Engineer: A lone phenylalanine sits in a loop near the end of our target, an MmgE/PrpD family protein from an unclassified Mesorhizobium, or possibly one domain of it.

The target is: MIKYHPVRLNELIDHYMETRSPHRSPVSVAAATRAILTVMPDCAVESPQLSNMIARSAVKHGHAVSFDLMTA

The starting nanobody is: EVQLVESGGGLVQPGGSLTLSCAASGFTVSDYIMAWYRQAPGKKRELVAFILPDGIRRYMDSVKGRFTISRDNAKNSVYLQMNSLRAEDTAVYYCAAFLGPGQRSSWGQGTLVTVSS

Predicted complex (target, then binder):
């Protein structure tokens, strides 16, 4: 059972990164955010904080990162 | 209110060095993901390097070992130290701040770096 708890949010994000292919495809912050919120729809963490946590985990797991709004 | 101003671009010979600066206002650079992008003529804008609030840094493979991203929290500024420059590094360089998914990233005006023999 997944609960909306800060420690469990970090564990969920890390699990997401661990289950991704080692093909070196960039992790999209937007796609990862949508996946996390699908599993934990009542996540209380604000958008900038969640993006930071996702990017941090992707880097620690050796993934390249994509930030989806690249130009004006 | 959010504003990013890049500076430090110029003409440099291959093997040379430049330091790009990004002065931020309207937010605190240490609270957000800060990044450098570049866009060469006829190419899409590409991520060069980023730095996380906790100081973790990441670089694209082609610049790893040559470029260093850093920030100075007292000056609310982000830097890109570029060493061993190559013709392929010629581009307009942009500083970016990521404000969150679903929000438009803030961009600077860009600073031109030309590496020419």

Analyst: Every structure and binding effect here is predicted; none comes from a measurement. Numbering runs sequentially along each chain, without an antibody scheme.

Engineer: The first round is F98W, in the binder's CDR3. Does it compromise recognition of the target?

Analyst: The start has no reliable pose, so F98's contacts are unknown. Predicted recognition is unaffected, and the variant's placement is also uncertain. The start stays.

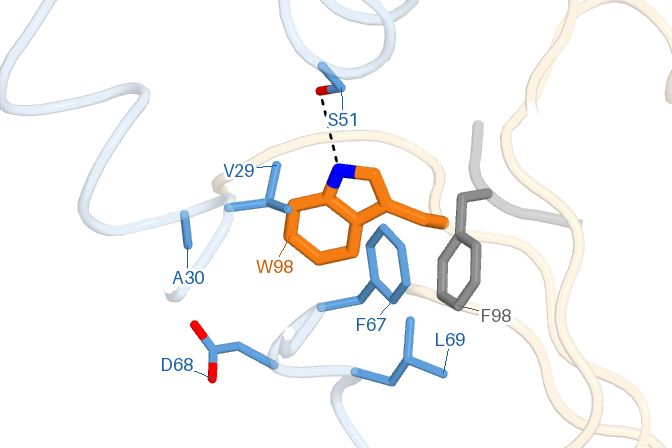
F98W is shown with the old side chain gray, the new one orange, and target residues including V29, F67 and L69 blue. These views use one predicted model apiece and draw its polar contacts as dashes; some don't hold up in repeat predictions, and the text doesn't count them.

Engineer: Next come I33N in CDR1 and R104G in CDR3. I claim this variant and the start bind about equally. True or false?

Analyst: False; it is predicted to bind worse. Without a dependable pose for either design, I can't tell why, or which change matters.

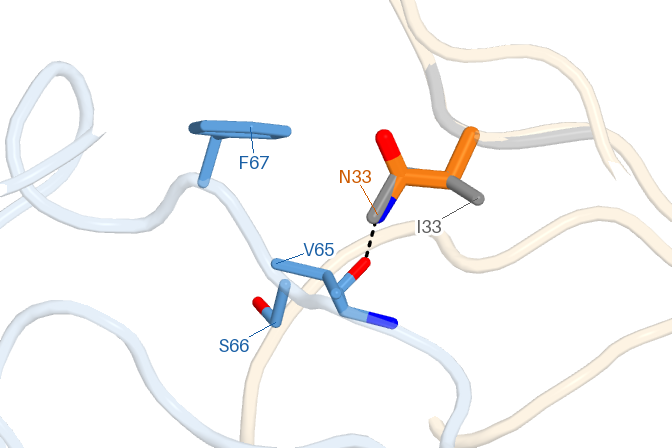
I33N is shown near target V65, S66 and F67, with the old binder laid onto the new pose.

Engineer: Does Y32S, in CDR1, disrupt association with the target?

Analyst: Yes, modelled association suffers. Losing an aromatic ring may remove useful packing, but neither pose is certain enough to show it.

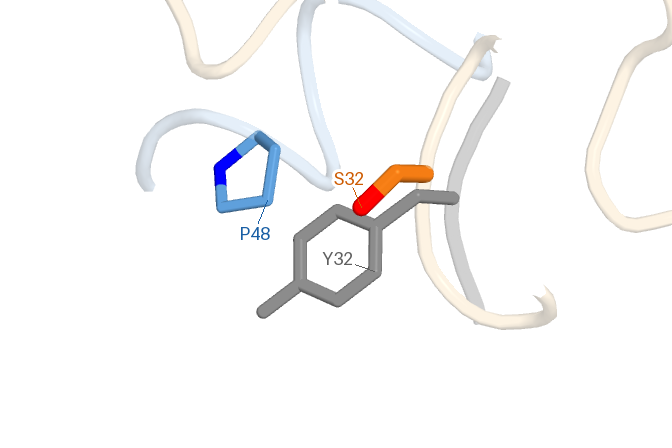
Y32S is shown beside target P48.

Engineer: Might P53I, in CDR2, be expected to bind more poorly?

Analyst: No; it should bind far better, and it becomes the best design so far. A credible pose appears, with binder I53 against target P48 and N52 and its backbone hydrogen-bonded to N52. Proline restricts the backbone and lacks an amide hydrogen, so replacing it probably permits that bond.

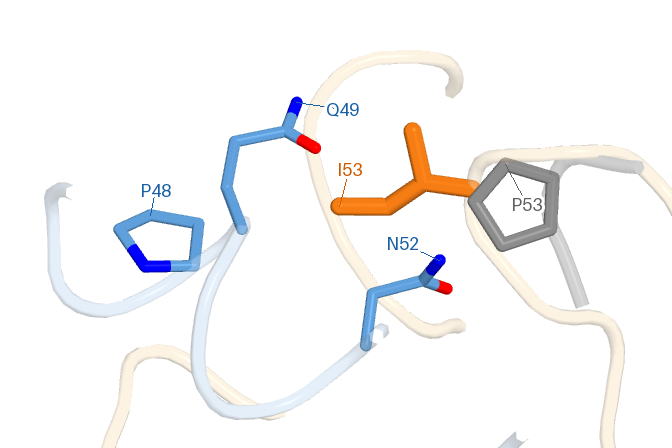
P53I is shown with target P48, Q49 and N52.

Engineer: In that pose, binder F98 rests against target F67 and L69. Does F98Y compromise recognition?

Analyst: No, predicted recognition is about the same. Tyrosine keeps both contacts and reaches target V29 and S51, while binder W107 meets target M70. The extra contacts bring no clear benefit, so F98 stays.

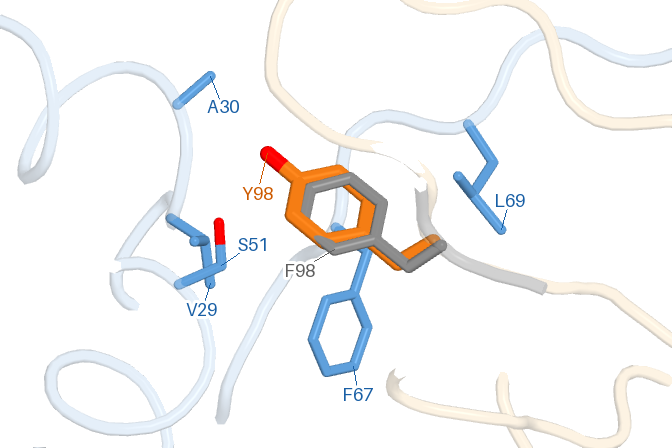
F98Y is shown among target V29, S51, F67 and L69.

Engineer: Binder S105, in CDR3, lies against target L69. Is it true that S105N and the best design so far bind about equally?

Analyst: True, by prediction. Asparagine keeps that contact, suggesting either small polar side chain fits. The change isn't adopted in this round.

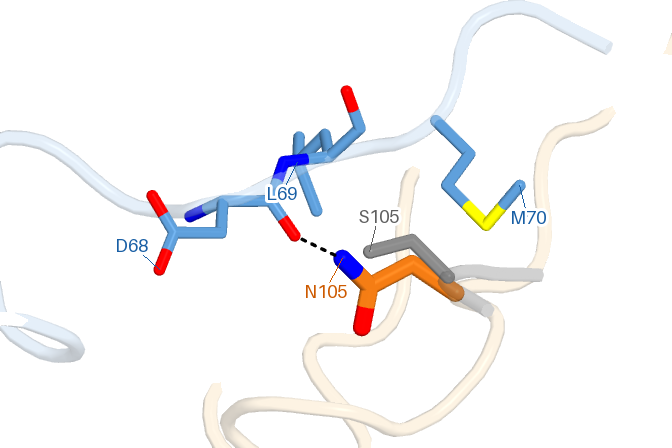
S105N is shown near target D68, L69 and M70.

Engineer: Does F98I together with S105N disrupt association? Both old residues contact target L69, and binder F98 also meets target F67.

Analyst: No, predicted association improves, and both changes carry forward. Those contacts persist, while binder P101 gains target V29 and binder I53 loses target P48. Since S105N alone was neutral, isoleucine's fit on this hydrophobic patch is the likelier cause, though the pair may cooperate.

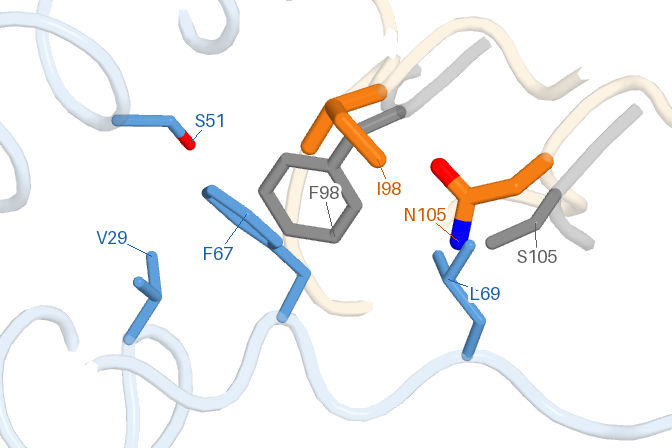
F98I and S105N are shown with target V29, S51, F67 and L69.

Engineer: In CDR2, binder L52 sits against target A55 and R56, and binder D54 forms a salt bridge with that arginine. Might L52G with D54K bind more poorly?

Analyst: Yes, far poorer binding is expected, and the pose becomes unreliable. Glycine removes a hydrophobic side chain, and lysine would put a positive charge near target R56. Either could be responsible.

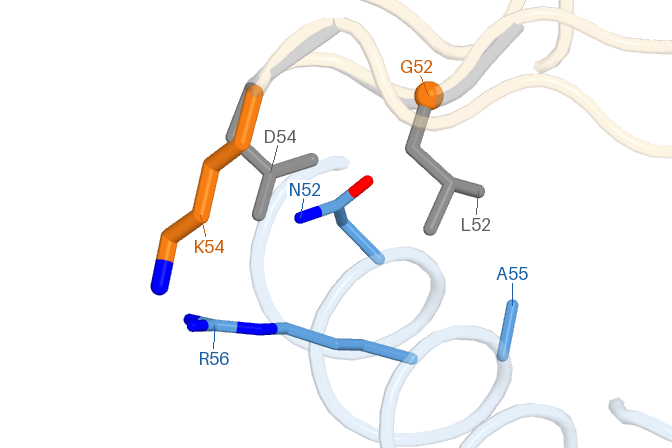
L52G and D54K are shown near target N52, A55 and R56, with the variant laid onto the earlier design's pose.

Engineer: Binder A96, at the base of CDR3, only grazes target L69. Does A96K compromise recognition?

Analyst: Yes, predicted recognition is compromised. Lysine finds no lasting partner and the pose shifts. Binder L99 gains target S47, but binder Y37 and I98 lose target L69, and binder P101 loses target V29. A long, charged side chain probably fits poorly here.

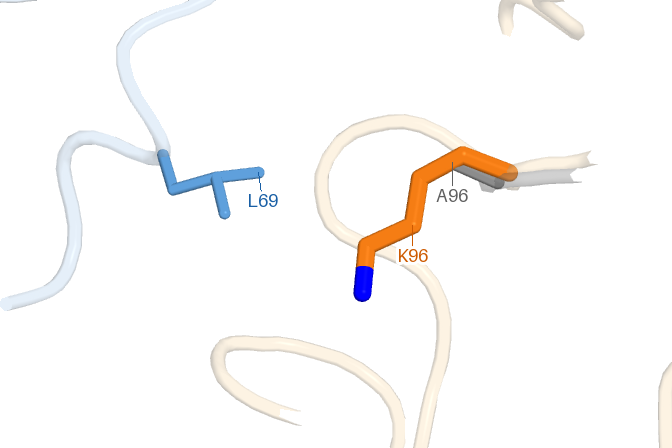
A96K is shown with target L69.

Engineer: Take I98Y, G102R and Q103R, all in CDR3. Binder I98 contacts target F67 and L69, binder G102 has no regular partner, and binder Q103 brushes target S47. Binding stays about equal: true or false?

Analyst: False; computed binding is worse. Binder Y98 meets target V29, S51 and F67 but not L69, and neither arginine settles on the target. Binder I53 regains target P48, while binder I33 and P101 lose target N52 and V29, respectively. The losses may outweigh the gains, but no single change can be blamed.

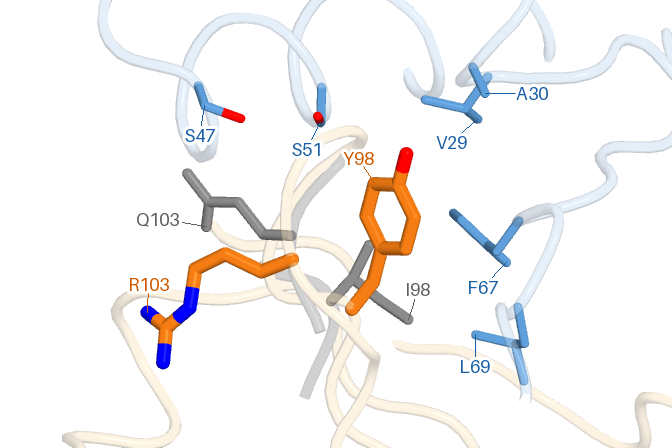
I98Y and Q103R are shown with target V29, S47, S51, F67 and L69.

Engineer: Binder L99 lightly touches target S47 and P48. Does L99Y, with the same G102R and Q103R, disrupt association?

Analyst: No, association is predicted to improve, and all three are kept. The new side chains only skim the target. However, binder P101 now packs against target M70 with a hydrogen bond between their backbones, and binder R104 meets target L69. Binder Y37 and I98 lose that leucine, and binder P101 leaves target V29. The gain may come from CDR3 settling differently.

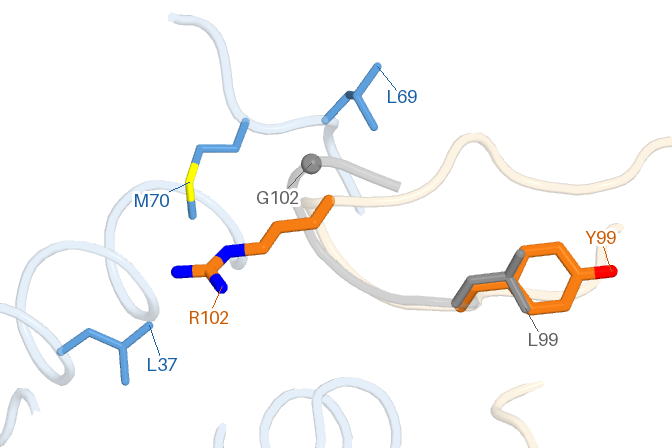
L99Y and G102R are shown with target L37, L69 and M70.

Engineer: Now binder I98 contacts target F67, and binder R102 grazes target L37, L69 and M70. Might I98Y with R102Y bind more poorly?

Analyst: No; it should bind better, and both carry forward. Binder Y98 lies against target V29, S51, F67 and D68, hydrogen-bonding to the D68 backbone. Binder Y102 covers target T33 and M70, and binder D54 gains a hydrogen bond to target N52. Earlier Y98 variants lacked the D68 bond, so this tyrosine's value may depend on its surroundings, though its share isn't isolated.

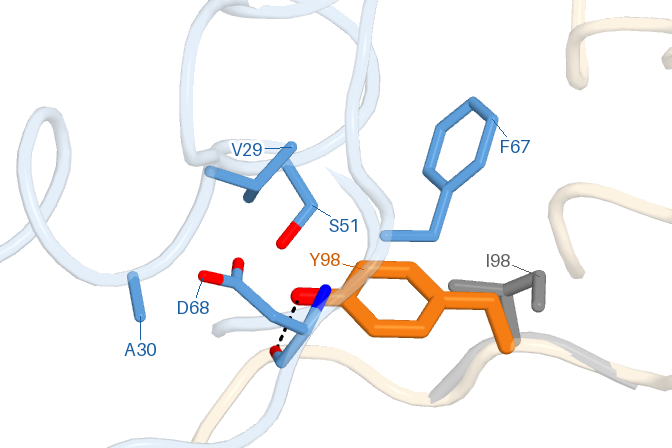
I98Y is shown among target V29, S51, F67 and D68.

Engineer: In CDR2, binder F50 contacts target V59, V65 and F67, while binder D54 bonds with target N52 and R56. Does F50K with D54T compromise recognition?

Analyst: Yes, severely in the prediction, and no trustworthy pose remains. Placing a charge on a hydrophobic patch and removing a salt bridge are both plausible causes.

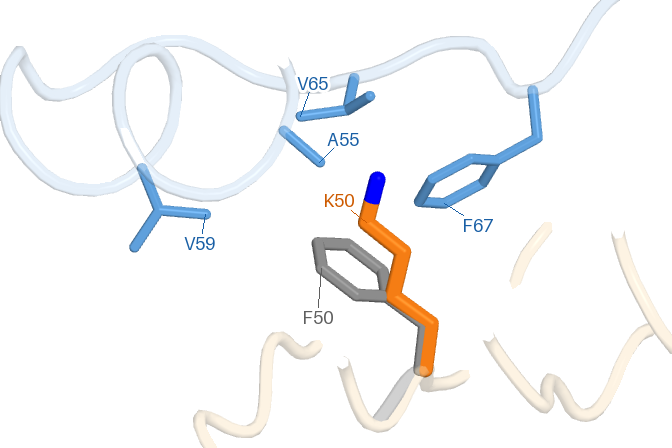
F50K is shown near target V59, V65 and F67, with the variant laid onto the earlier design's pose.

Engineer: Binder R58, also in CDR2, leans on target V59. I claim R58N binds about as well as the best design so far.

Analyst: True, as modelled. Asparagine still reaches that valine, so arginine's charge and length seem unnecessary. With no gain, R58 stays.

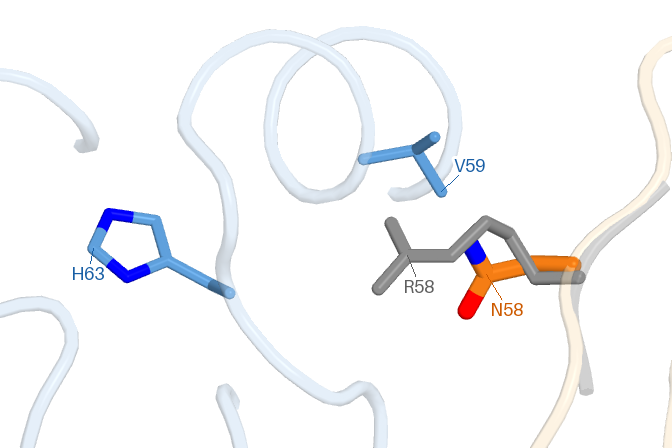
R58N is shown beside target V59 and H63.

Engineer: Binder I53 packs against and hydrogen-bonds to target N52, and binder Y102 contacts target T33 and M70. Does I53H with Y102N disrupt association?

Analyst: No, predicted association is essentially unaffected, and neither is adopted. Histidine preserves the packing and backbone bond, which may be what counts there. Binder N102 only grazes target M70, and binder D54 loses its bond to target N52, with little apparent net cost.

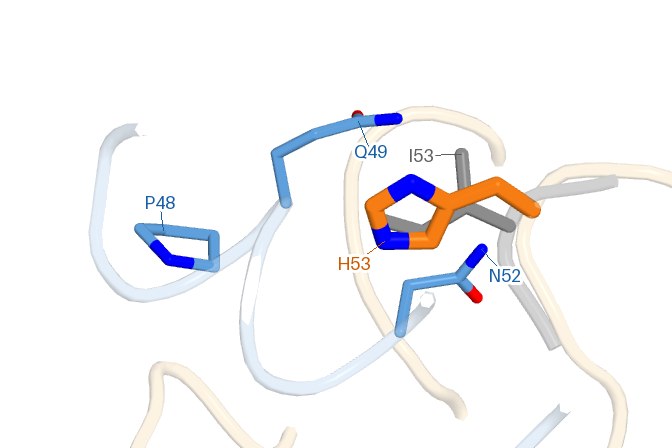
I53H is shown with target P48, Q49 and N52.

Engineer: Starting from those same residues and contacts, might I53P with Y102G bind more poorly?

Analyst: Yes, much poorer binding is expected. Proline still touches target N52 but loses the backbone bond, and glycine holds no steady contact. Hydrogen bonds from binder D54, Y98 and P101 to target N52, D68 and M70 also go, although binder Y37 and W107 gain target L69. The P53I round makes proline a suspect, but glycine may also loosen CDR3.

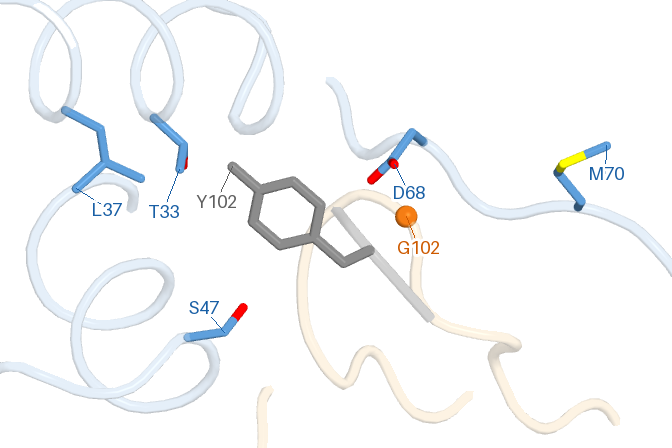
Y102G is shown with target T33, L37, D68 and M70.

Engineer: Binder Y32 rests on target P48, which binder D31 grazes, and binder Y99 brushes target S47 and P48. Do D31E, Y32G and Y99V together compromise recognition?

Analyst: Yes, computed recognition is worse. Binder E31 and V99 keep their light contacts, but binder G32 loses target P48 and binder I33 loses target N52. Removing the Y32 ring is the likeliest cause, since Y32S alone also scored poorly.

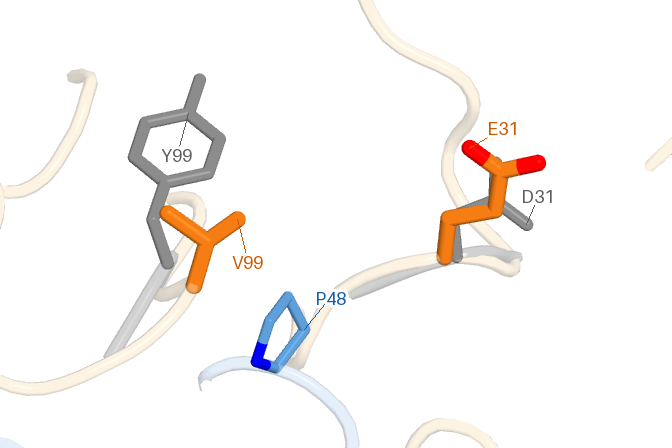
Y99V and D31E are shown with target P48.

Engineer: Consider D54G, R58Y and R103Y. Binder D54 bonds with target N52 and R56, binder R58 contacts target V59, and binder R103 skims target L69. Binding stays about equal: true or false?

Analyst: False; predicted binding is worse. The tyrosines keep the arginines' contacts, but glycine loses both of the aspartate's interactions. Binder L52 gains target N52, and binder Y102 trades target T33 for S47. The missing salt bridge is a plausible cause, though D54 is never changed alone.

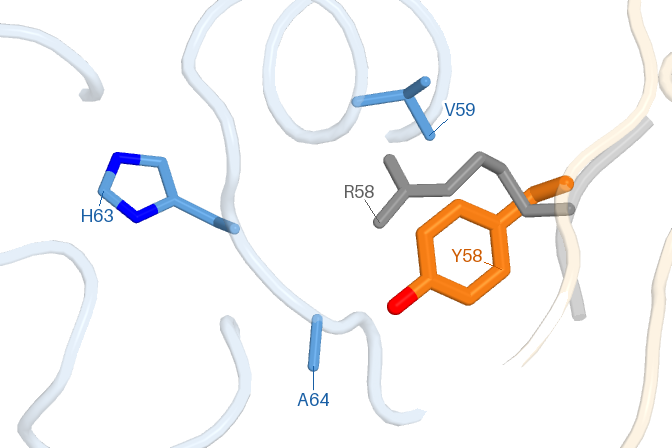
R58Y is shown near target V59, H63 and A64.

Engineer: Which design ranks best overall?

Analyst: The one from the I98Y and R102Y round. Relative to the start, it carries P53I, F98Y, L99Y, G102Y, Q103R and S105N. It is predicted to bind far better, with a confidently modelled interface.

Its sequence is: EVQLVESGGGLVQPGGSLTLSCAASGFTVSDYIMAWYRQAPGKKRELVAFILIDGIRRYMDSVKGRFTISRDNAKNSVYLQMNSLRAEDTAVYYCAAYYGPYRRNSWGQGTLVTVSS

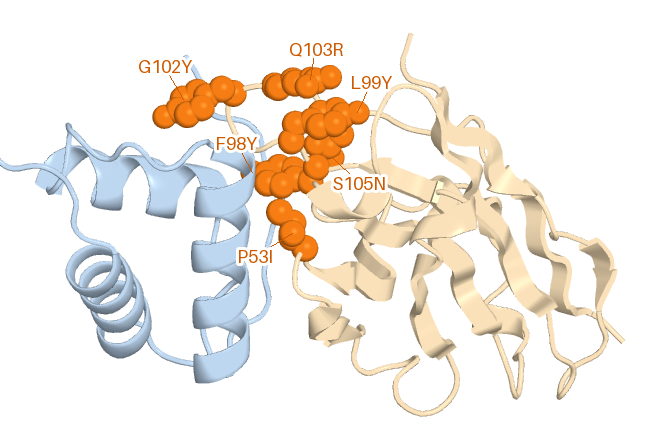
The whole final complex is shown with the target pale blue, the binder pale orange, and side chains that differ from the start as orange spheres.

Engineer: So what does this target want from a binder?

Analyst: The predictions favor hydrophobic cover around target F67, supplied by binder I33, L47, F50 and Y98. Along the neighbouring helix, they favor binder Y32's ring on target P48, nonpolar binder L52 on target A55 and R56, and acidic binder D54 paired with that arginine. Binder position 53 appears to need a backbone that can bond to target N52, which isoleucine and histidine both allow.

They also favor a CDR3 that follows the target's loop, with binder Y98 and P101 bonding to the backbone of target D68 and M70, binder Y102 against target T33 and M70, and binder R104 against target L69. Binder positions 58 and 105 tolerate some variation.

On the binder, they argue against proline at 53, lysine at 96 and small residues at 32. Lysine at 50, glycine at 52 and losing the acid at 54 also look unfavorable, though that evidence comes only from combined changes.